# Designing a minibinder for Archease

The target is Archease from Flavobacteriaceae, possibly a single domain of it.

Target: MNIRFLAHTADVRMELEGKSLQELYTLAVKGMGEILKKDFCTQSNNFSKNVTVDIHASDYTNLLIDFLSDVLSISYVEKAIFCSVHILEFSEYNIKAEIKGSDVKMFDEEIKAVTYHEANVYKDKEDQIWKTCIIFDI

Starting binder: DREREILREIYEYFRANPRASEEEVEAVYEKYKGELPELAAEVEEALERGERGKASIMAYVSRRLAEQ

Every structure and binding outcome here is a computational prediction, not a measurement.

## A59L and R63H

What happens with these two swaps in the binder's helix 4?

Prediction: They are expected to make little difference, so the starting design remains the running best. L59 reaches target L72 and A113, where alanine made little contact. H63 hydrogen-bonds to target Y76 but gives up arginine's salt bridge to E110. Gain and loss may cancel.

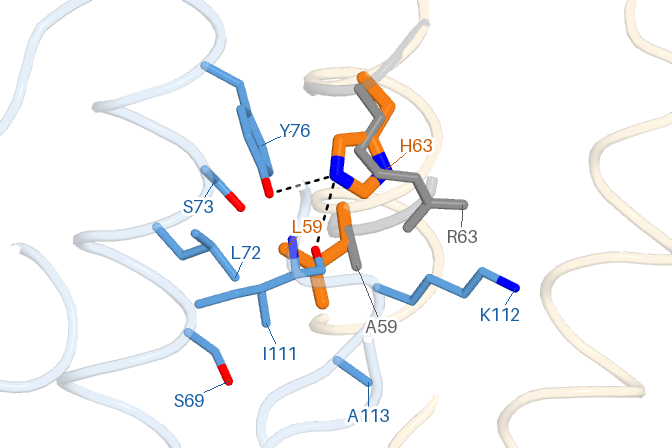
A59L and R63H near target L72, Y76 and A113, with old side chains gray, new ones orange and target residues blue. Only one of the repeated predictions is pictured each time, with dashes for its possible hydrogen bonds; the discussion ignores those that don't recur across predictions.

## R8K and Y11R

How does helix 1 take this pair?

Prediction: It is expected to hurt badly, leaving no reliable binding pose. Binder R8 only grazed target V77, while Y11 packed against it. A charged arginine probably covers that hydrophobic residue poorly.

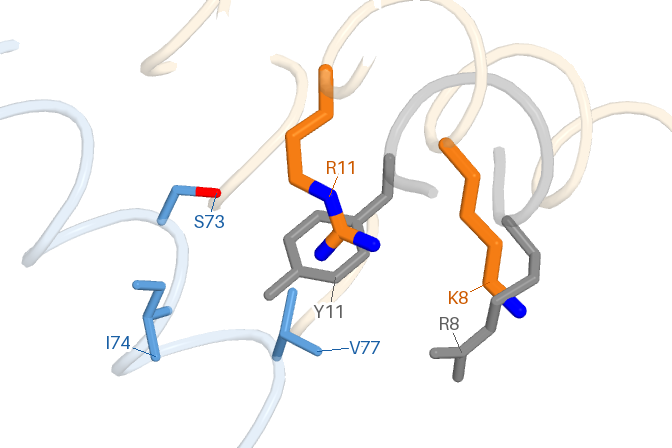
R8K and Y11R near target I74 and V77.

## E42K, E51H and S62E

What about swaps spread over helix 3, a loop and helix 4?

Prediction: Expect them to hurt greatly, with no dependable pose. Binder E42 had no lasting contact, E51 lay against target T115 and Y116, and S62 against S73 and Y76. Glutamate may be too large for serine's spot.

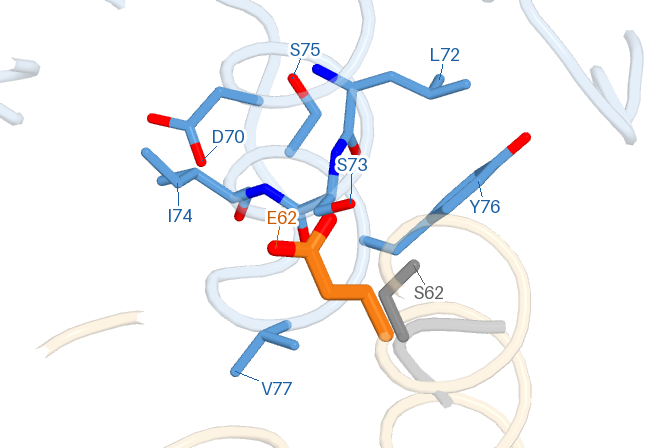
S62E, laid onto the earlier pose, near target S73 and Y76.

## S62N and R63M

Can these helix 4 neighbors change together?

Prediction: This step is expected to hurt severely, and placement becomes uncertain. Asparagine adds bulk beside target S73, while methionine cannot form the salt bridge that binder R63 made with target E110. Either could matter.

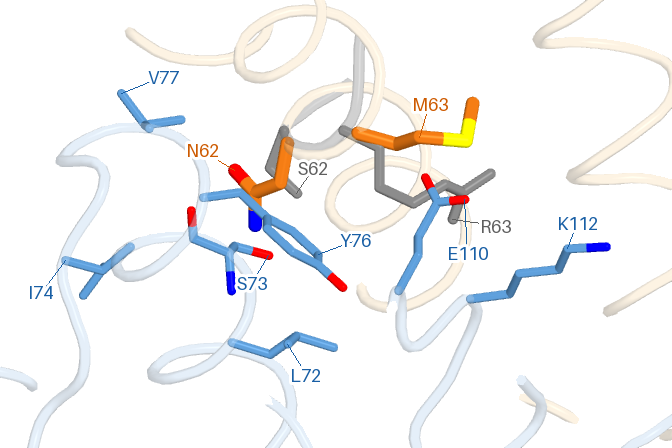
S62N and R63M, laid onto the earlier pose, near target S73, Y76 and E110.

## A55D and S62A

What do aspartate and alanine bring to helix 4?

Prediction: The pair is expected to hurt badly, yielding no convincing pose. Binder A55 brushed target S69 and Y116, and aspartate there may be repelled by nearby D66. S62A also removes a hydroxyl beside target S73.

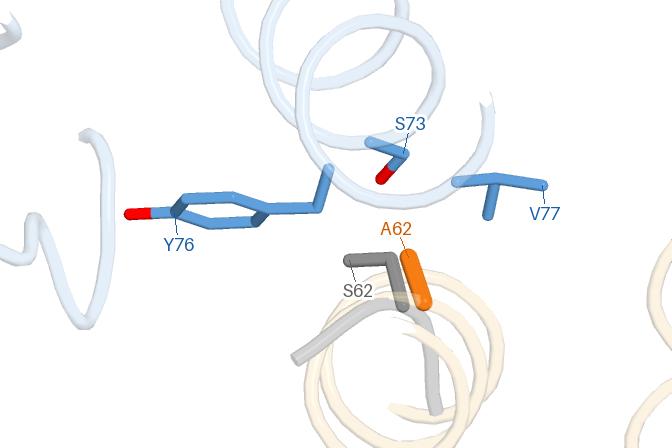
S62A near target S73, Y76 and V77.

## V43F and A55E

How do phenylalanine in helix 3 and glutamate in helix 4 fare?

Prediction: They are expected to hurt. Binder position 43 stays off the interface, but E55 sits near target D66, suggesting charge repulsion. Binder R63 also loses its salt bridge to target E110.

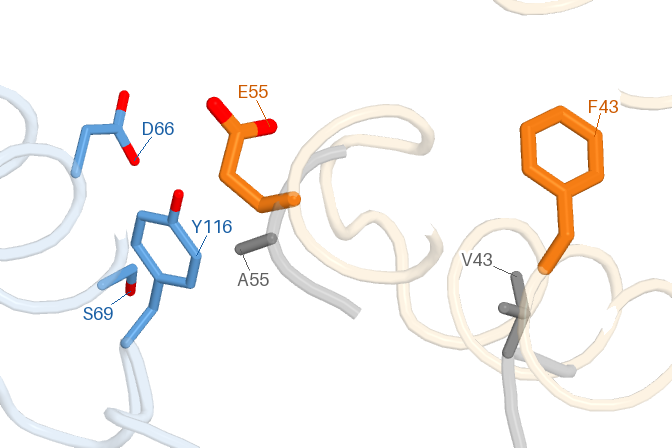
A55E and V43F, with target D66, S69 and Y116.

## I6L and A55R

What if 55 becomes arginine, alongside a helix 1 swap?

Prediction: This is expected to help, and both swaps enter the running best. R55 packs against target I65 and S69 and forms a salt bridge with D66, which alanine could not. Since binder position 6 makes no stable contact, charge pairing is the likelier cause.

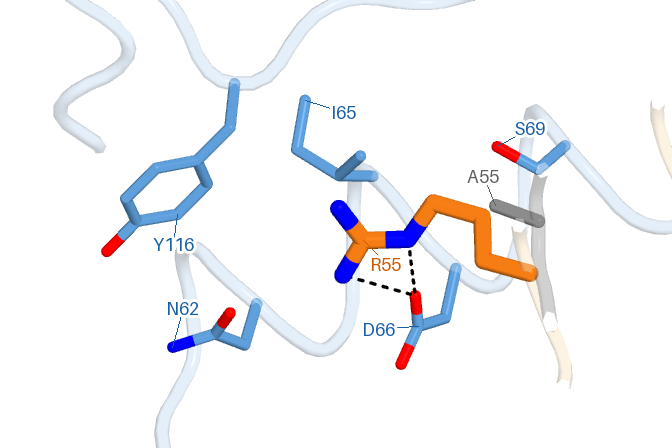
A55R near target I65, D66 and S69.

## R55A, R63N and L65R

How does helix 4 respond to this trio?

Prediction: It is expected to hurt greatly, and no clear pose emerges. The swaps remove the salt bridge to target D66, shorten a side chain resting on Y76 and K112, and replace the leucine against V77 with a charge. Their effects cannot be separated.

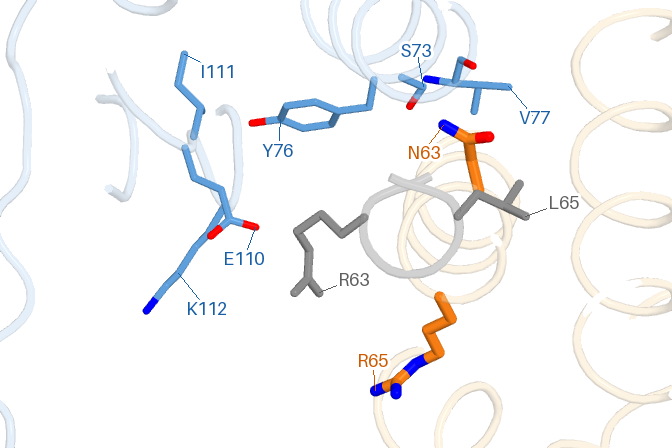
R63N and L65R, laid onto the earlier pose, near target Y76, V77 and K112.

## E51R, G53L and A66M

What follows from one loop swap and two in helix 4?

Prediction: These are expected to help greatly, and all join the running best. Binder position 51, lately without steady contact, now forms a salt bridge with target D137. M66 extends alanine's contact with target Y76 to F107 and E110, plausibly because its long, nonpolar chain suits aromatic neighbors. L53 stays clear of the target but may stabilize the helix.

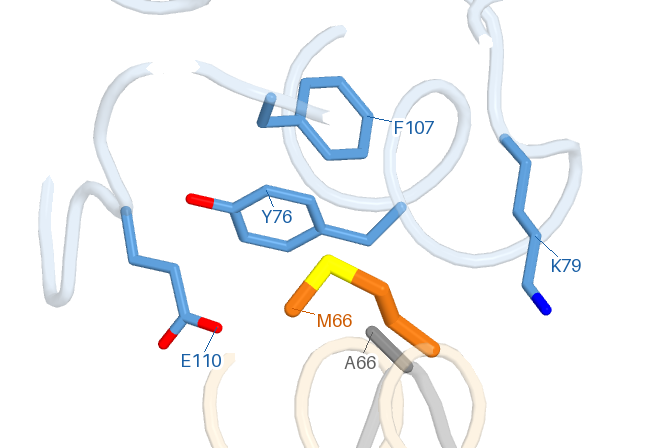
A66M near target Y76, F107 and E110.

## R55G and S62L

What if helix 4 shrinks at one position and grows at another?

Prediction: The combination is expected to hurt badly, with no trustworthy pose. Glycine forfeits the salt bridge to target D66 and may loosen the helix, while leucine may crowd target S73 and Y76.

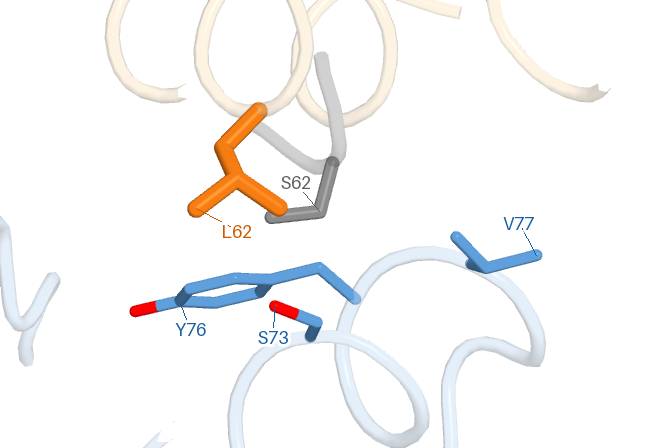
S62L near target S73, Y76 and V77.

## R8Q, P18Y and R19Q

How do swaps in helix 1 and the following loop play out?

Prediction: Expect them to hurt substantially. Q8 loses arginine's light touch on target V77. Y18 keeps proline's contact with target D54 and hydrogen-bonds to T52's backbone. Q19 hydrogen-bonds to target H56 but lacks arginine's salt bridge to D54. Losing that charge, or proline's rigidity, may outweigh the new bonds.

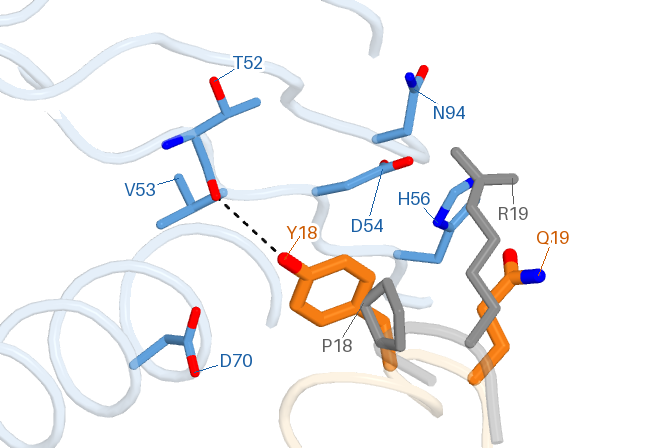
P18Y and R19Q near target T52, D54 and H56.

## R19A, R52E and R55Q

What comes of replacing two loop arginines and one in helix 4?

Prediction: The step is expected to hurt. Salt bridges to target D54 and D66 disappear, as does binder R52's hydrogen bond to target N62. Q55 hydrogen-bonds to target S69 and V114's backbone, apparently without making up the loss.

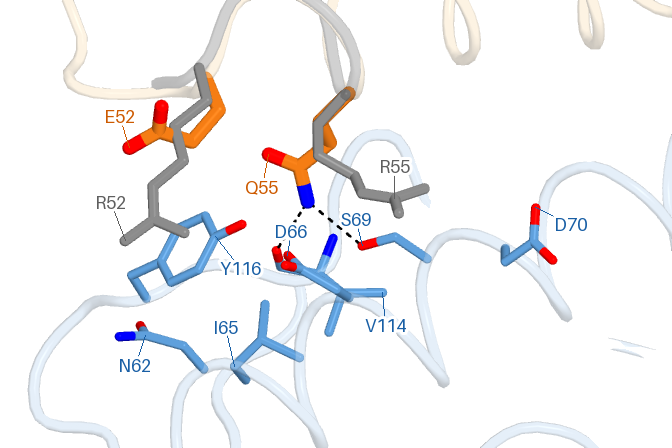
R52E and R55Q near target N62, D66, S69 and V114.

## R51G and S62L

What about glycine in the loop with leucine in helix 4?

Prediction: Together they are expected to hurt severely, leaving the pose unresolved. Glycine cannot pair with target D137 as arginine did, and leucine may again be too bulky beside target S73 and Y76.

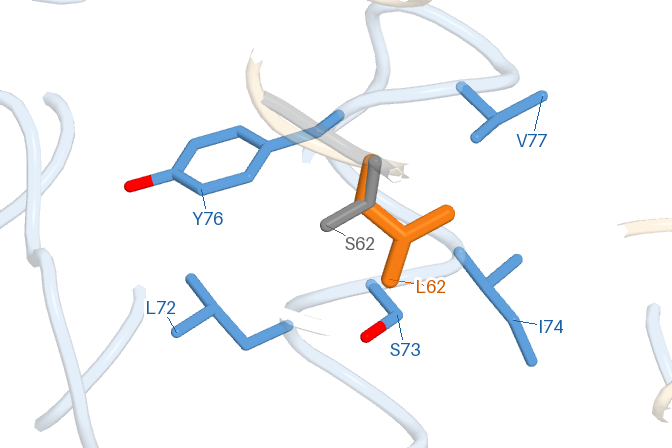
S62L, laid onto the earlier pose, near target S73 and Y76.

## Y11L, R19K and A59R

Where do swaps in helix 1, a loop and helix 4 lead?

Prediction: They are expected to hurt greatly, with no reliable placement. L11 offers target V77 less surface than tyrosine, K19 keeps the charge that paired with target D54, and R59 brings bulk and positive charge near target K112. The culprit is unclear.

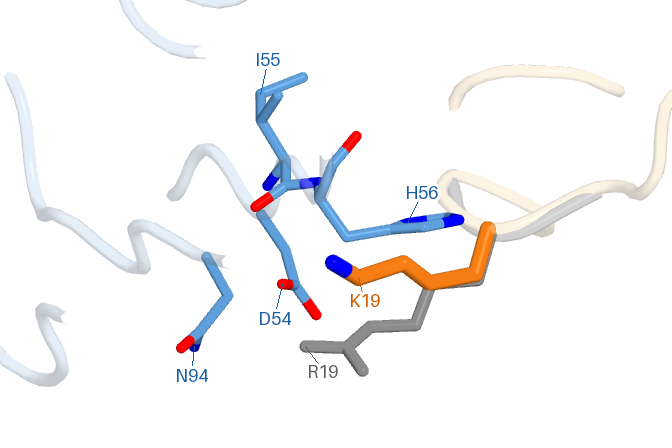
R19K, laid onto the earlier pose, near target D54 and H56.

## R55A and M66A

What if both helix 4 positions return to alanine?

Prediction: Reverting is expected to hurt badly. A55 loses hold of target D66 and S69, and binder A66 touches target Y76 but not F107 or E110. This supports a role for at least one of the longer side chains.

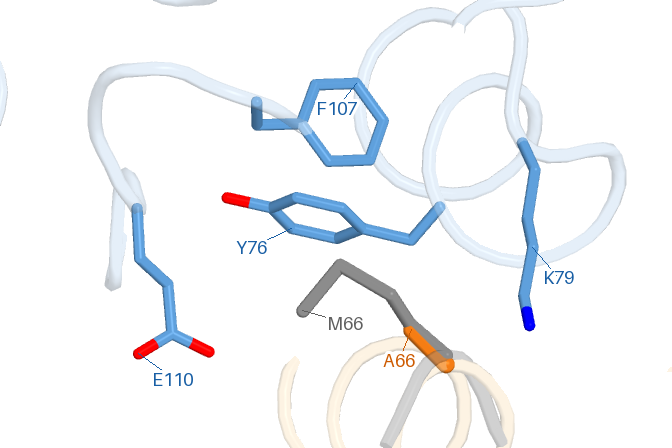
M66A near target Y76, F107 and E110.

## S56A and E67R

How do alanine and arginine fare at opposite ends of helix 4?

Prediction: They are expected to help, and both pass into the running best. Binder E67 sat near the like-charged target E110, whereas R67 forms a salt bridge with it. That reversal probably matters most, since binder position 56 makes no lasting contact.

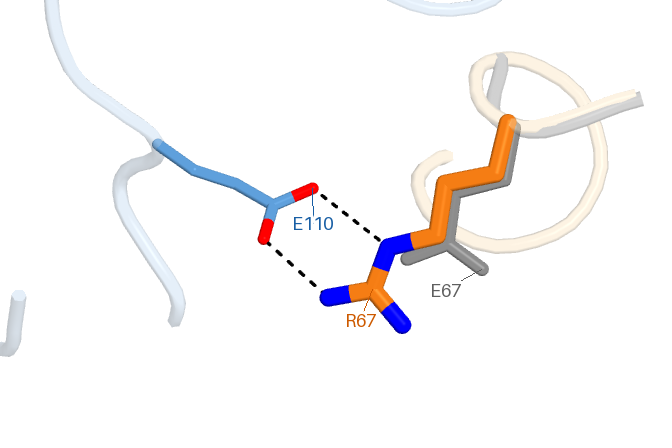
E67R near target E110.

## S62V and R67N

What do valine and asparagine do in helix 4?

Prediction: This pair is expected to hurt greatly. V62 adds target V77 to serine's contacts, but N67 lets go of target E110. Salt bridges from binder R51 to target D137 and from R55 to D70 also vanish, hinting that the binder shifts.

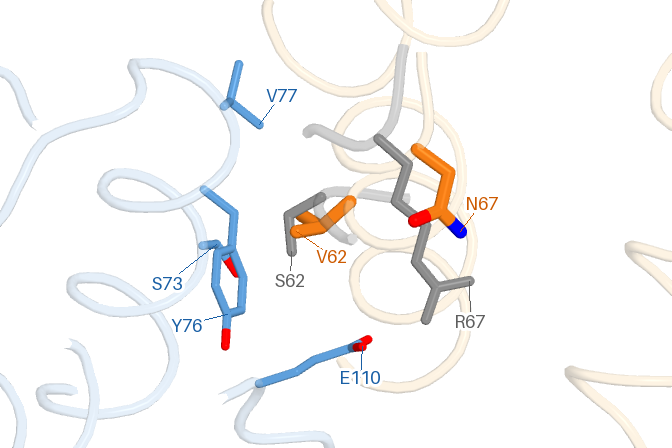
S62V and R67N near target S73, Y76, V77 and E110.

## What this target wants

The best design carries I6L, E51R, G53L, A55R, S56A, A66M and E67R. It is predicted to bind far better than the start, with a confidently modelled interface.

Final binder: DRERELLREIYEYFRANPRASEEEVEAVYEKYKGELPELAAEVEEALERGRRLKRAIMAYVSRRLMRQ

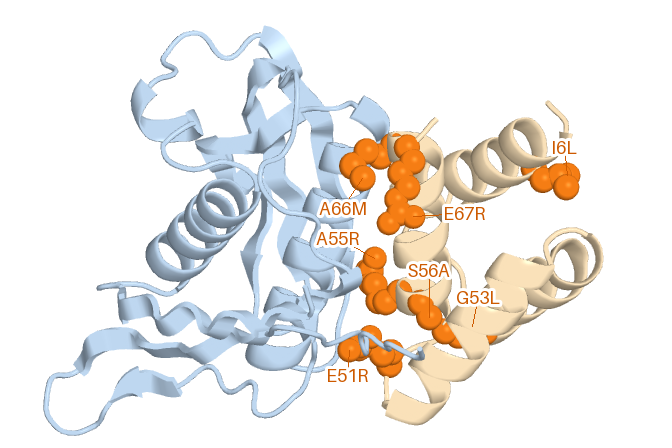
The final complex, with the target pale blue, the binder pale orange and changed side chains as orange spheres.

The predictions favor arginines facing the target's acidic residues: binder R19 at D54, R49 and R51 at D137, R55 at D66 and D70, and R67 at E110. They also favor nonpolar packing, with binder Y11 and L65 on target V77, and M66 on Y76 and F107. Binder R15, P18, R52 and R63 round out the interface against target I74, D54, Y116 and Y76, respectively.

Serine looks safest at binder position 62, against target S73 and Y76, since every replacement came in a design predicted to be much worse. Because swaps always came in groups, these preferences remain inferences. The predictions argue against acids at binder positions 55 and 67, charges facing target V77, and trading salt bridges for neutral hydrogen bonds.